# A minibinder against a Hymenobacter DUF6922 domain-containing protein

Target sequence: MEKRPTPTPEAIAPATVPLAVPAPLAEHLPTLLWDVDPDTIDPQAMARTIVQRVIQRGSKEDWAAMLEYYGRPRVQEIVETVPYMSDAAIAAVCQFFHIEKETLRCYQRKQSIPQTFNS

Starting binder sequence: SKRLFRLAIKLKRILDKNIEEIKEFRREIKREYPNYKSDPYARRLYLIAKFYEKGEEFAKDDLDNLIYELYDQ

Backbone model:
């Protein structure tokens, strides 16, 4: 009973839509990257910025899509090395990844940088 | 650049003051960086000031991101 033809979808392979970036995040990227020309967005090259902005102001759907696209280990590595996150974002990632804030570059930098431009 | 870092710190100090100081700051960026649209950091700083002028709450976090990125340079 396996005589039915299986359609071959050849017409659906758009080069400009990343197949690996889930639709909720892909649609949100121009807004998250408000300072970037939408035609130049490259999620692999811009991973640090995208992760930083999703963690600071992304929805739960954006977080899920980010983790699906980059993978949990890659996201954790980025989080540990970004130069800045807000105090709220630091708390969220420490809870989510079960890590100490002292392992975060951004937290270490806040302790070592003059306080005048953080107060 | 040291000049752009100082401008970013200046914006952070005036964000909660009044709109006229923010408008003057945007004019200062245009004077200091006539080609600000082609400089990714100067463009970003100018747009942050413009968004905050419109009441966009995210602008403070993005300003801190920019300050720390400029400090790394």
């Amino acid at each position: 009973m396996e005589k039915r033809p299986t359609p071959t979808p050849e017409a659906i392979a758009p080069a400009t839509v990343p197949l690996a970036v889930p639709a909720p995040l892909a649609e949100h990227l121009p807004t998250l990257l408000w300072d970037v020309d939408p035609d130049t967005i490259d999620p692999q090259a811009m991973a640090r910025t995208i992760v930083q902005r999703v963690i600071q102001r992304g929805s739960k759907e954006d977080w899920a899509a980010m983790l699906e696209y980059y993978g949990r280990p890659r996201v954790q590595e980025i989080v540990e090395t970004v130069p800045y996150m807000s105090d709220a974002a630091i708390a969220a990632v420490c809870q989510f990844f079960h890590i100490e804030k002292e392992t975060l570059r951004c937290y270490q930098r806040k302790q070592s940088i003059p306080q005048t431009f953080n107060s | 650049s040291k000049r752009l870092f100082r401008l970013a710190i200046k914006l952070k100090r005036i964000l909660d003051k009044n709109i006229e100081e923010i408008k003057e700051f945007r004019r200062e960026i245009k004077r200091e960086y006539p080609n600000y649209k082609s400089d990714p950091y100067a463009r970003r700083l100018y747009l942050i000031a413009k968004f905050y002028e419109k009441g966009e709450e995210f602008a403070k976090d993005d300003l801190d991101n920019l300050i720390y990125e400029l400090y790394d340079q």

None of these binders has been made or tested, so all structures and binding effects are predictions.

## Helices 3 and 4 against the target's loops

Trial 1 makes A59D and D64M, and the variant is predicted to behave as an improved binder. In the binder loop before helix 4, A59 has no stable partner, whereas D59 hydrogen-bonds to target Q56. On helix 4, M64 still rests against target Y84 but gives up the aspartate's hydrogen bond, and binder D61 now bonds to that tyrosine. Methionine plausibly suits the aromatic ring, though either mutation could supply the gain. Both are carried forward.

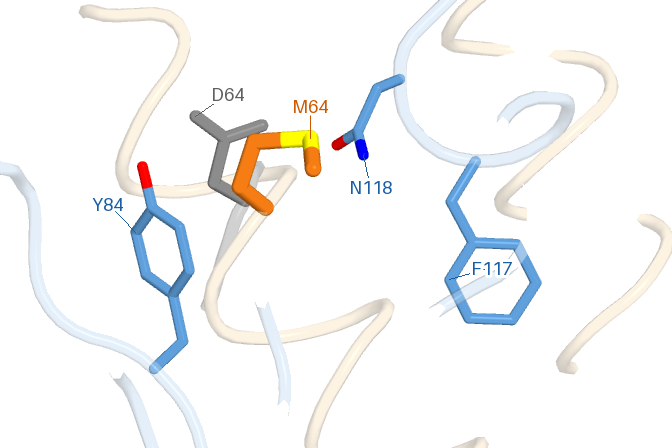
D64M beside target Y84, F117 and N118, with the old side chain in gray, the new one in orange and target residues in blue. Dashes in these pictures mark polar contacts in a single prediction; the text counts only contacts that most of the models share.

Trial 2 makes Y71D near the end of helix 4, and the predicted effect on binding is neutral. The tyrosine lies against target R109 and F117, while the aspartate forms a salt bridge with R109. The charge pair may roughly repay the lost packing. Y71 stays.

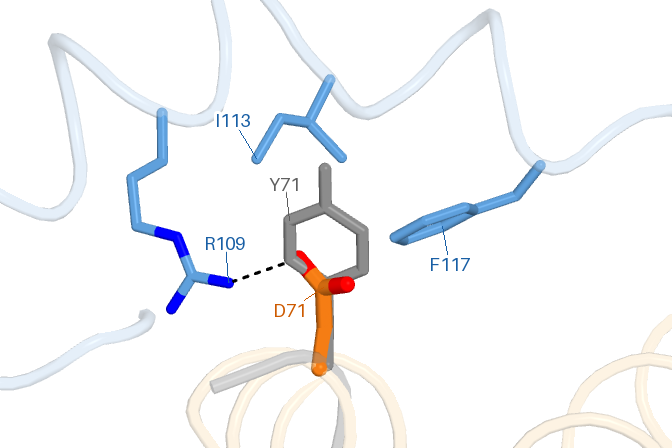
Y71D with target R109, I113 and F117.

In trial 3, L47E with N65H weakens predicted binding. On helix 3, L47 touches target W34 and D35, but glutamate keeps only D35, placing one acid beside another. On helix 4, H65 trades hydrogen bonds to target Q52 and Q56 for contact with T49, Q52, P83 and Y84. Either change could be costly, and a new salt bridge from binder R43 to target D37 does not rescue the pair, which is dropped.

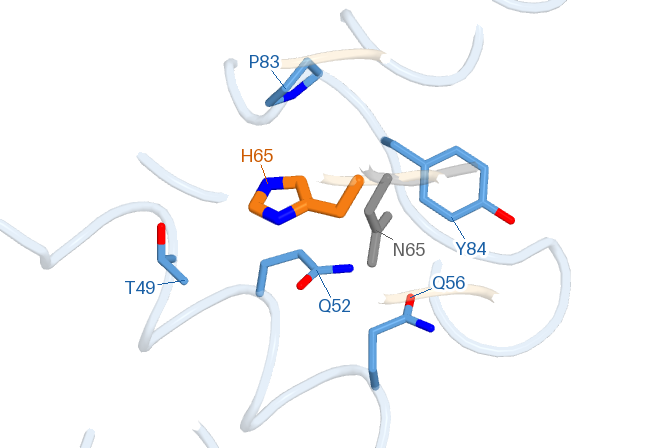
N65H among target T49, Q52, Q56, P83 and Y84.

Trial 4 is R44E, and what it does, basically, is cut predicted binding sharply. R44, on helix 3, lies against target W34 and forms a salt bridge with D35, despite the nearby positive charge of target R53. The variant cannot be placed reliably on the target, so its contacts are unknown. The likely problem is that attraction to D35 becomes repulsion. R44 stays.

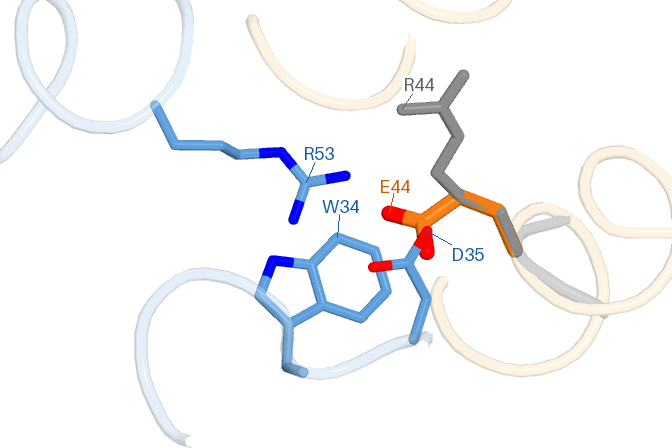
R44E laid onto the earlier design's pose, with target W34, D35 and R53.

If F5L and D61L are made, as in trial 5, the binder is expected to bind worse. On helix 1, F5 touches target F117, while the smaller leucine finds no lasting partner. On helix 4, L61 sits against target Q56, Y84 and S86 but cannot make the aspartate's hydrogen bond to Y84. Either loss could explain the result, and neither mutation is kept.

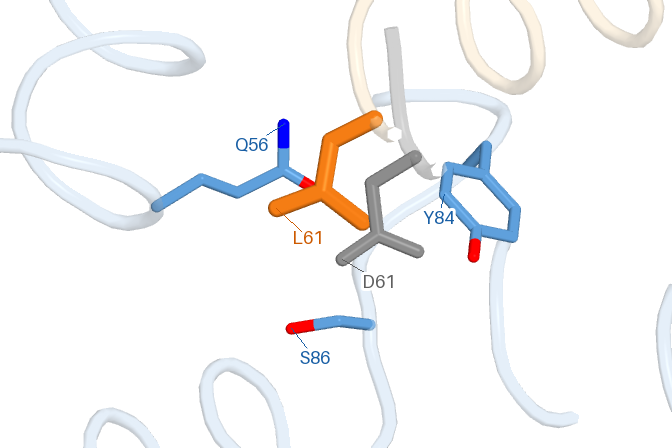
D61L with target Q56, Y84 and S86.

## Along helix 4 and its preceding loop

With M64W in trial 6, the binder is predicted to bind about as strongly as the best design so far. Tryptophan leans on target Y84 just as methionine does and picks up no other partner, so the extra bulk seems to buy nothing. M64 stays.

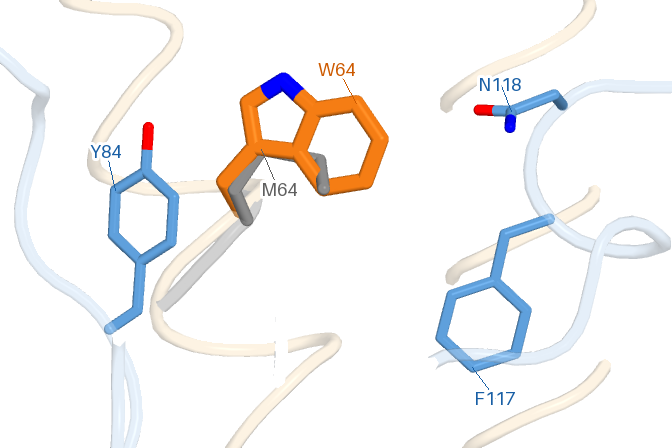
M64W with target Y84, F117 and N118.

Trial 7 combines L47I and D72R, and the modelled variant behaves as a severely compromised binder, with no dependable bound arrangement. At the end of helix 4, D72 forms salt bridges with target R105 and R109, so an arginine there would probably be repelled. Isoleucine, branched nearer the backbone, may also fit target W34 and D35 less well than L47. The two effects cannot be separated, and both mutations are discarded.

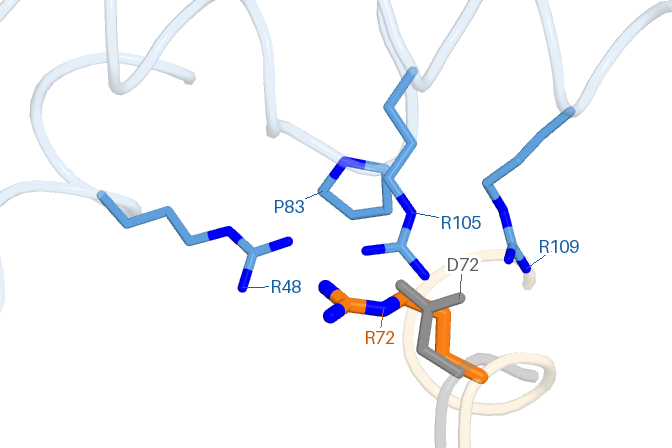
D72R with target R48, P83, R105 and R109.

Trial 8 pairs F58D with E69K, and the predicted effect is strongly detrimental. F58, in the binder loop, touches target W34, while E69 on helix 4 only grazes target Q52 and P83. The variant's placement is too uncertain to read new contacts. Putting a charge beside the tryptophan may hurt, as may adding lysine near an arginine-rich surface. Neither is kept.

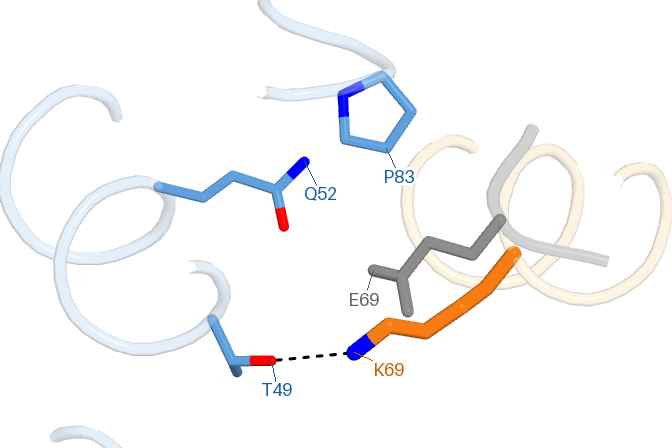
E69K with target T49, Q52 and P83.

In trial 9, N65W with I67M leaves predicted binding essentially unchanged. W65 gives up the hydrogen bonds to target Q52 and Q56 and instead lies against Q52, V82 and Y84. Farther along helix 4, M67 touches target F117 as isoleucine does. Either the added packing compensates or those hydrogen bonds are worth little. The best design so far stands.

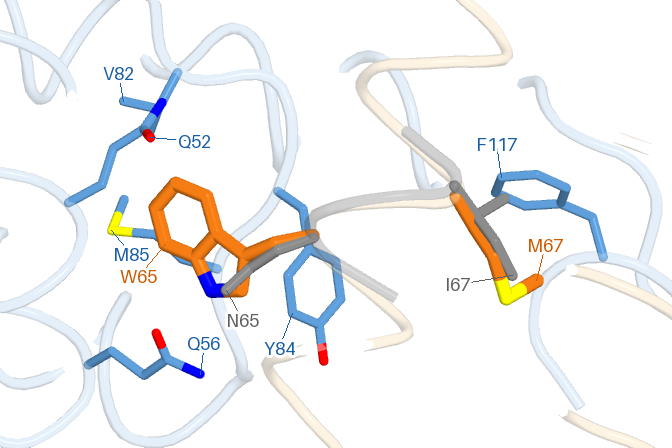
N65W and I67M with target Q52, Q56, V82, Y84, M85 and F117.

Trial 10 makes M64D and N65Q, and what the pair does is reduce predicted binding. Q65 preserves the hydrogen bonds to target Q52 and Q56. D64 still touches target Y84, but without the hydrogen bond it has in the starting design, and binder F58 loses contact with target W34. A preference for a nonpolar residue at 64 would fit trials 1 and 6 too, although glutamine may share the blame. Both are dropped.

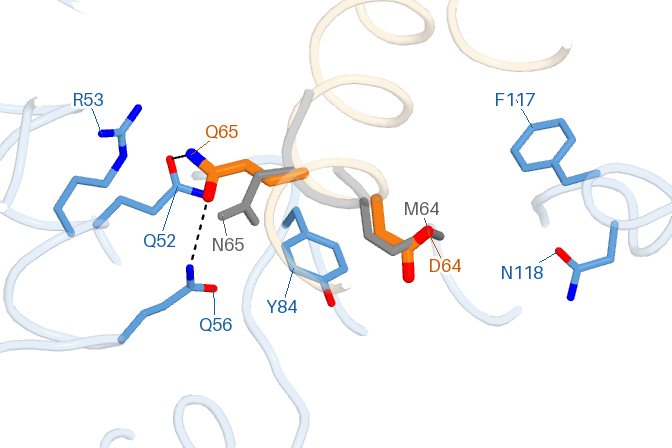
N65Q and M64D with target Q52, R53, Q56, Y84, F117 and N118.

If Y68A is made, as in trial 11, the binder is predicted to bind better. This helix 4 tyrosine contacts target P83, Y84, R109 and I113; alanine keeps P83 and Y84 and adds F117. Elsewhere, binder K12 gains a hydrogen bond to the backbone of target N118, and binder D59 and M64 reach target R57 and S119, respectively. Binder N65 loses its hydrogen bonds, and I9 leaves target F117. Removing the large ring seems to let the surfaces settle into a better fit, and Y68A is carried forward.

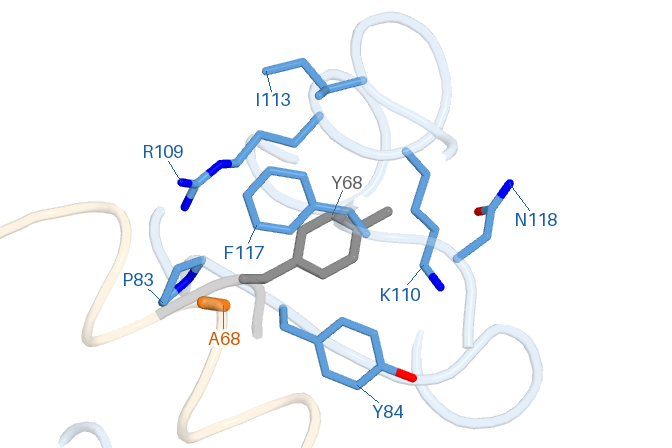
Y68A among target P83, Y84, R109, K110, I113, F117 and N118.

With F58V and N65E in trial 12, the binder is expected to bind more strongly. By now N65 only brushes the target, whereas E65 forms salt bridges with target R53 and R57, hydrogen-bonds to Q56 and rests against Q52 and Y84. V58 loses the phenylalanine's contact with target W34, while binder R44 regains contact with that ring. An acid reaching into a basic patch is the natural explanation, but it is not tested alone. Both mutations are kept.

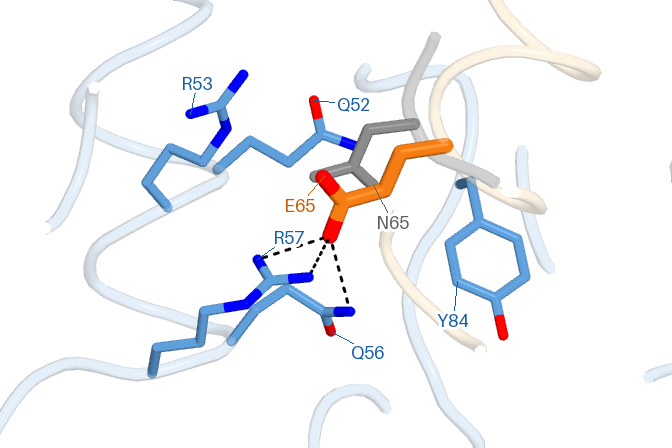
N65E with target Q52, R53, Q56, R57 and Y84.

## Around target W34 and R57, and out to helix 2

Trial 13 combines R44H and E69T, and the variant is predicted to behave as a much poorer binder, with no trustworthy bound structure. Histidine is shorter than arginine and mostly uncharged, so it probably cannot reproduce R44's salt bridge to target D35 and its fit against W34. That echoes trial 4, though T69 also removes an acid that skims target Q52 and P83. Neither is kept.

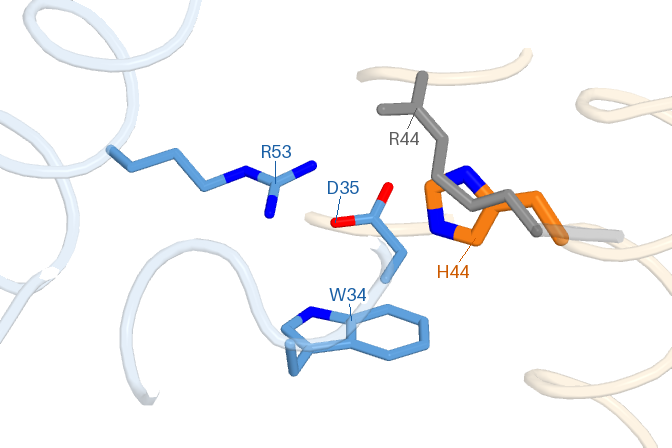
R44H with target W34, D35 and R53.

Trial 14 makes F51L and D59E, and the computed effect on binding is strongly detrimental. On helix 3, F51 rests against target W34, a contact leucine fails to hold. In the loop, E59 still touches target R57 but loses the salt bridge that D59 has by this stage. Binder F5, K12 and M64 also lose their respective contacts with target T116, N118 and S119, suggesting that these conservative changes shift the wider interface. Both are discarded.

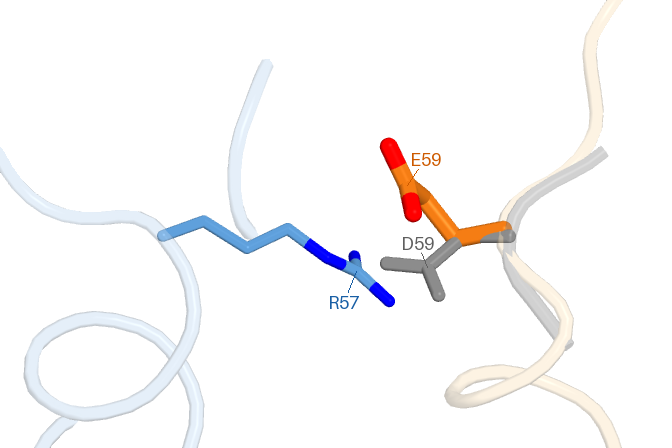
D59E beside target R57.

In trial 15, K23R with D62E strengthens predicted binding. On helix 4, D62 already touches target W34 and pairs with R57. The longer glutamate keeps both interactions, adds a hydrogen bond to W34 and lies along R57, although binder E65 loses its salt bridge to target R53. Position 23, on helix 2, has no stable target contact with either side chain, so D62E is the likelier cause, though it is not isolated. Both are carried forward.

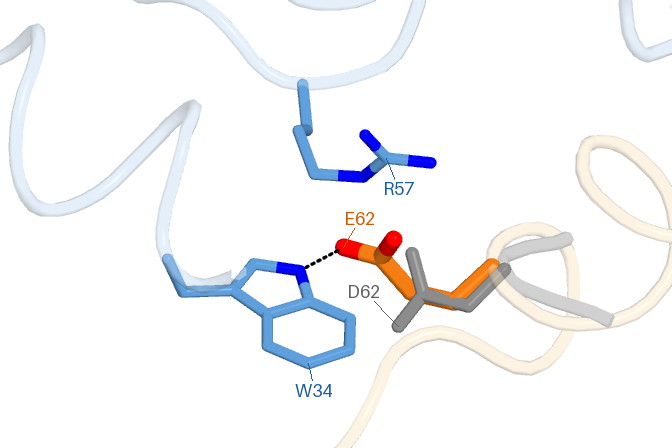
D62E with target W34 and R57.

Trial 16 makes E62D and D72E, and what they do together is reduce predicted binding greatly. D62 gives up the hydrogen bond to target W34 and the packing along R57. E72 keeps the salt bridges to target R105 and R109 and adds contact with P83, yet binder F5, K12 and M64 again let go of target T116, N118 and S119. The loss exceeds the gain in trial 15, hinting that the longer acid at 72 also disturbs the fit. Neither is kept.

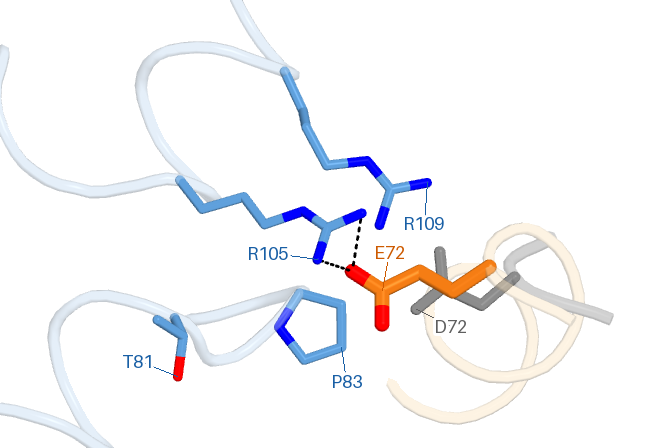
D72E with target T81, P83, R105 and R109.

If E24R is made, as in trial 17, the binder is predicted to bind about equally well. Neither side chain at this helix 2 position engages the target, which probably explains why a charge reversal is tolerated. E24 stays.

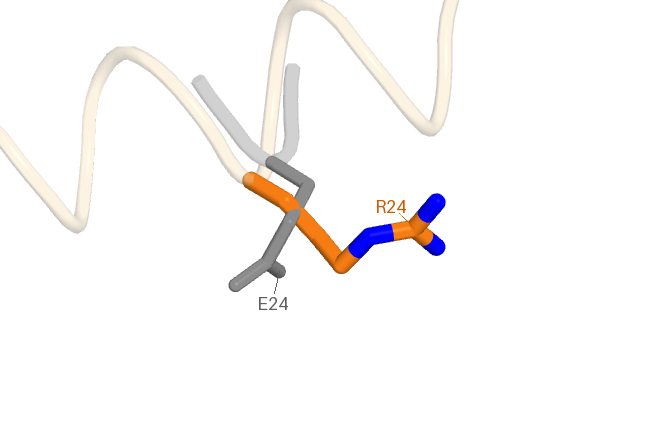
E24R, with no target residue close enough to be drawn.

## The whole interface

The best design overall comes from trial 15 and carries K23R, F58V, A59D, D62E, D64M, N65E and Y68A. It is predicted to bind far better than the starting design, and its interface is modelled with confidence.

Final binder sequence: SKRLFRLAIKLKRILDKNIEEIREFRREIKREYPNYKSDPYARRLYLIAKFYEKGEEVDKDELMELIAELYDQ

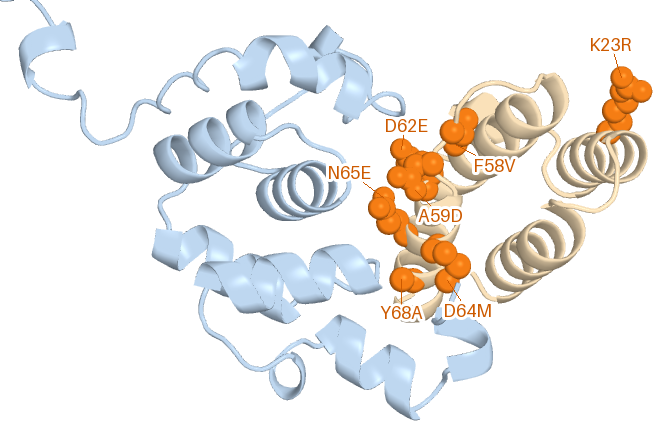
The final complex, with the target in pale blue, the binder in pale orange and side chains that differ from the start as orange spheres.

The predictions favor a binder that surrounds target W34 with nonpolar side chains, here L47, I48 and F51, and keeps an arginine at 44 to pair with target D35. They also favor acids facing the target's arginines: binder D59, E62 and E65 around R57, and binder D72 at R105 and R109. Length appears to matter as well as charge, with glutamate favored at 62 and aspartate at 59 and 72, although that evidence comes from paired mutations.

Against target P83, Y84 and F117, the favored combination is a hydrogen-bonding aspartate at binder position 61, a nonpolar residue at 64 and a small one at 68, while binder F5 and K12 hold the target's C-terminal stretch. The changes to avoid, by these predictions, are replacing binder R44, turning acids that face the target into bases, stripping helix 3 of its contacts with target W34, and crowding position 68 with a large ring, however well connected that ring looks.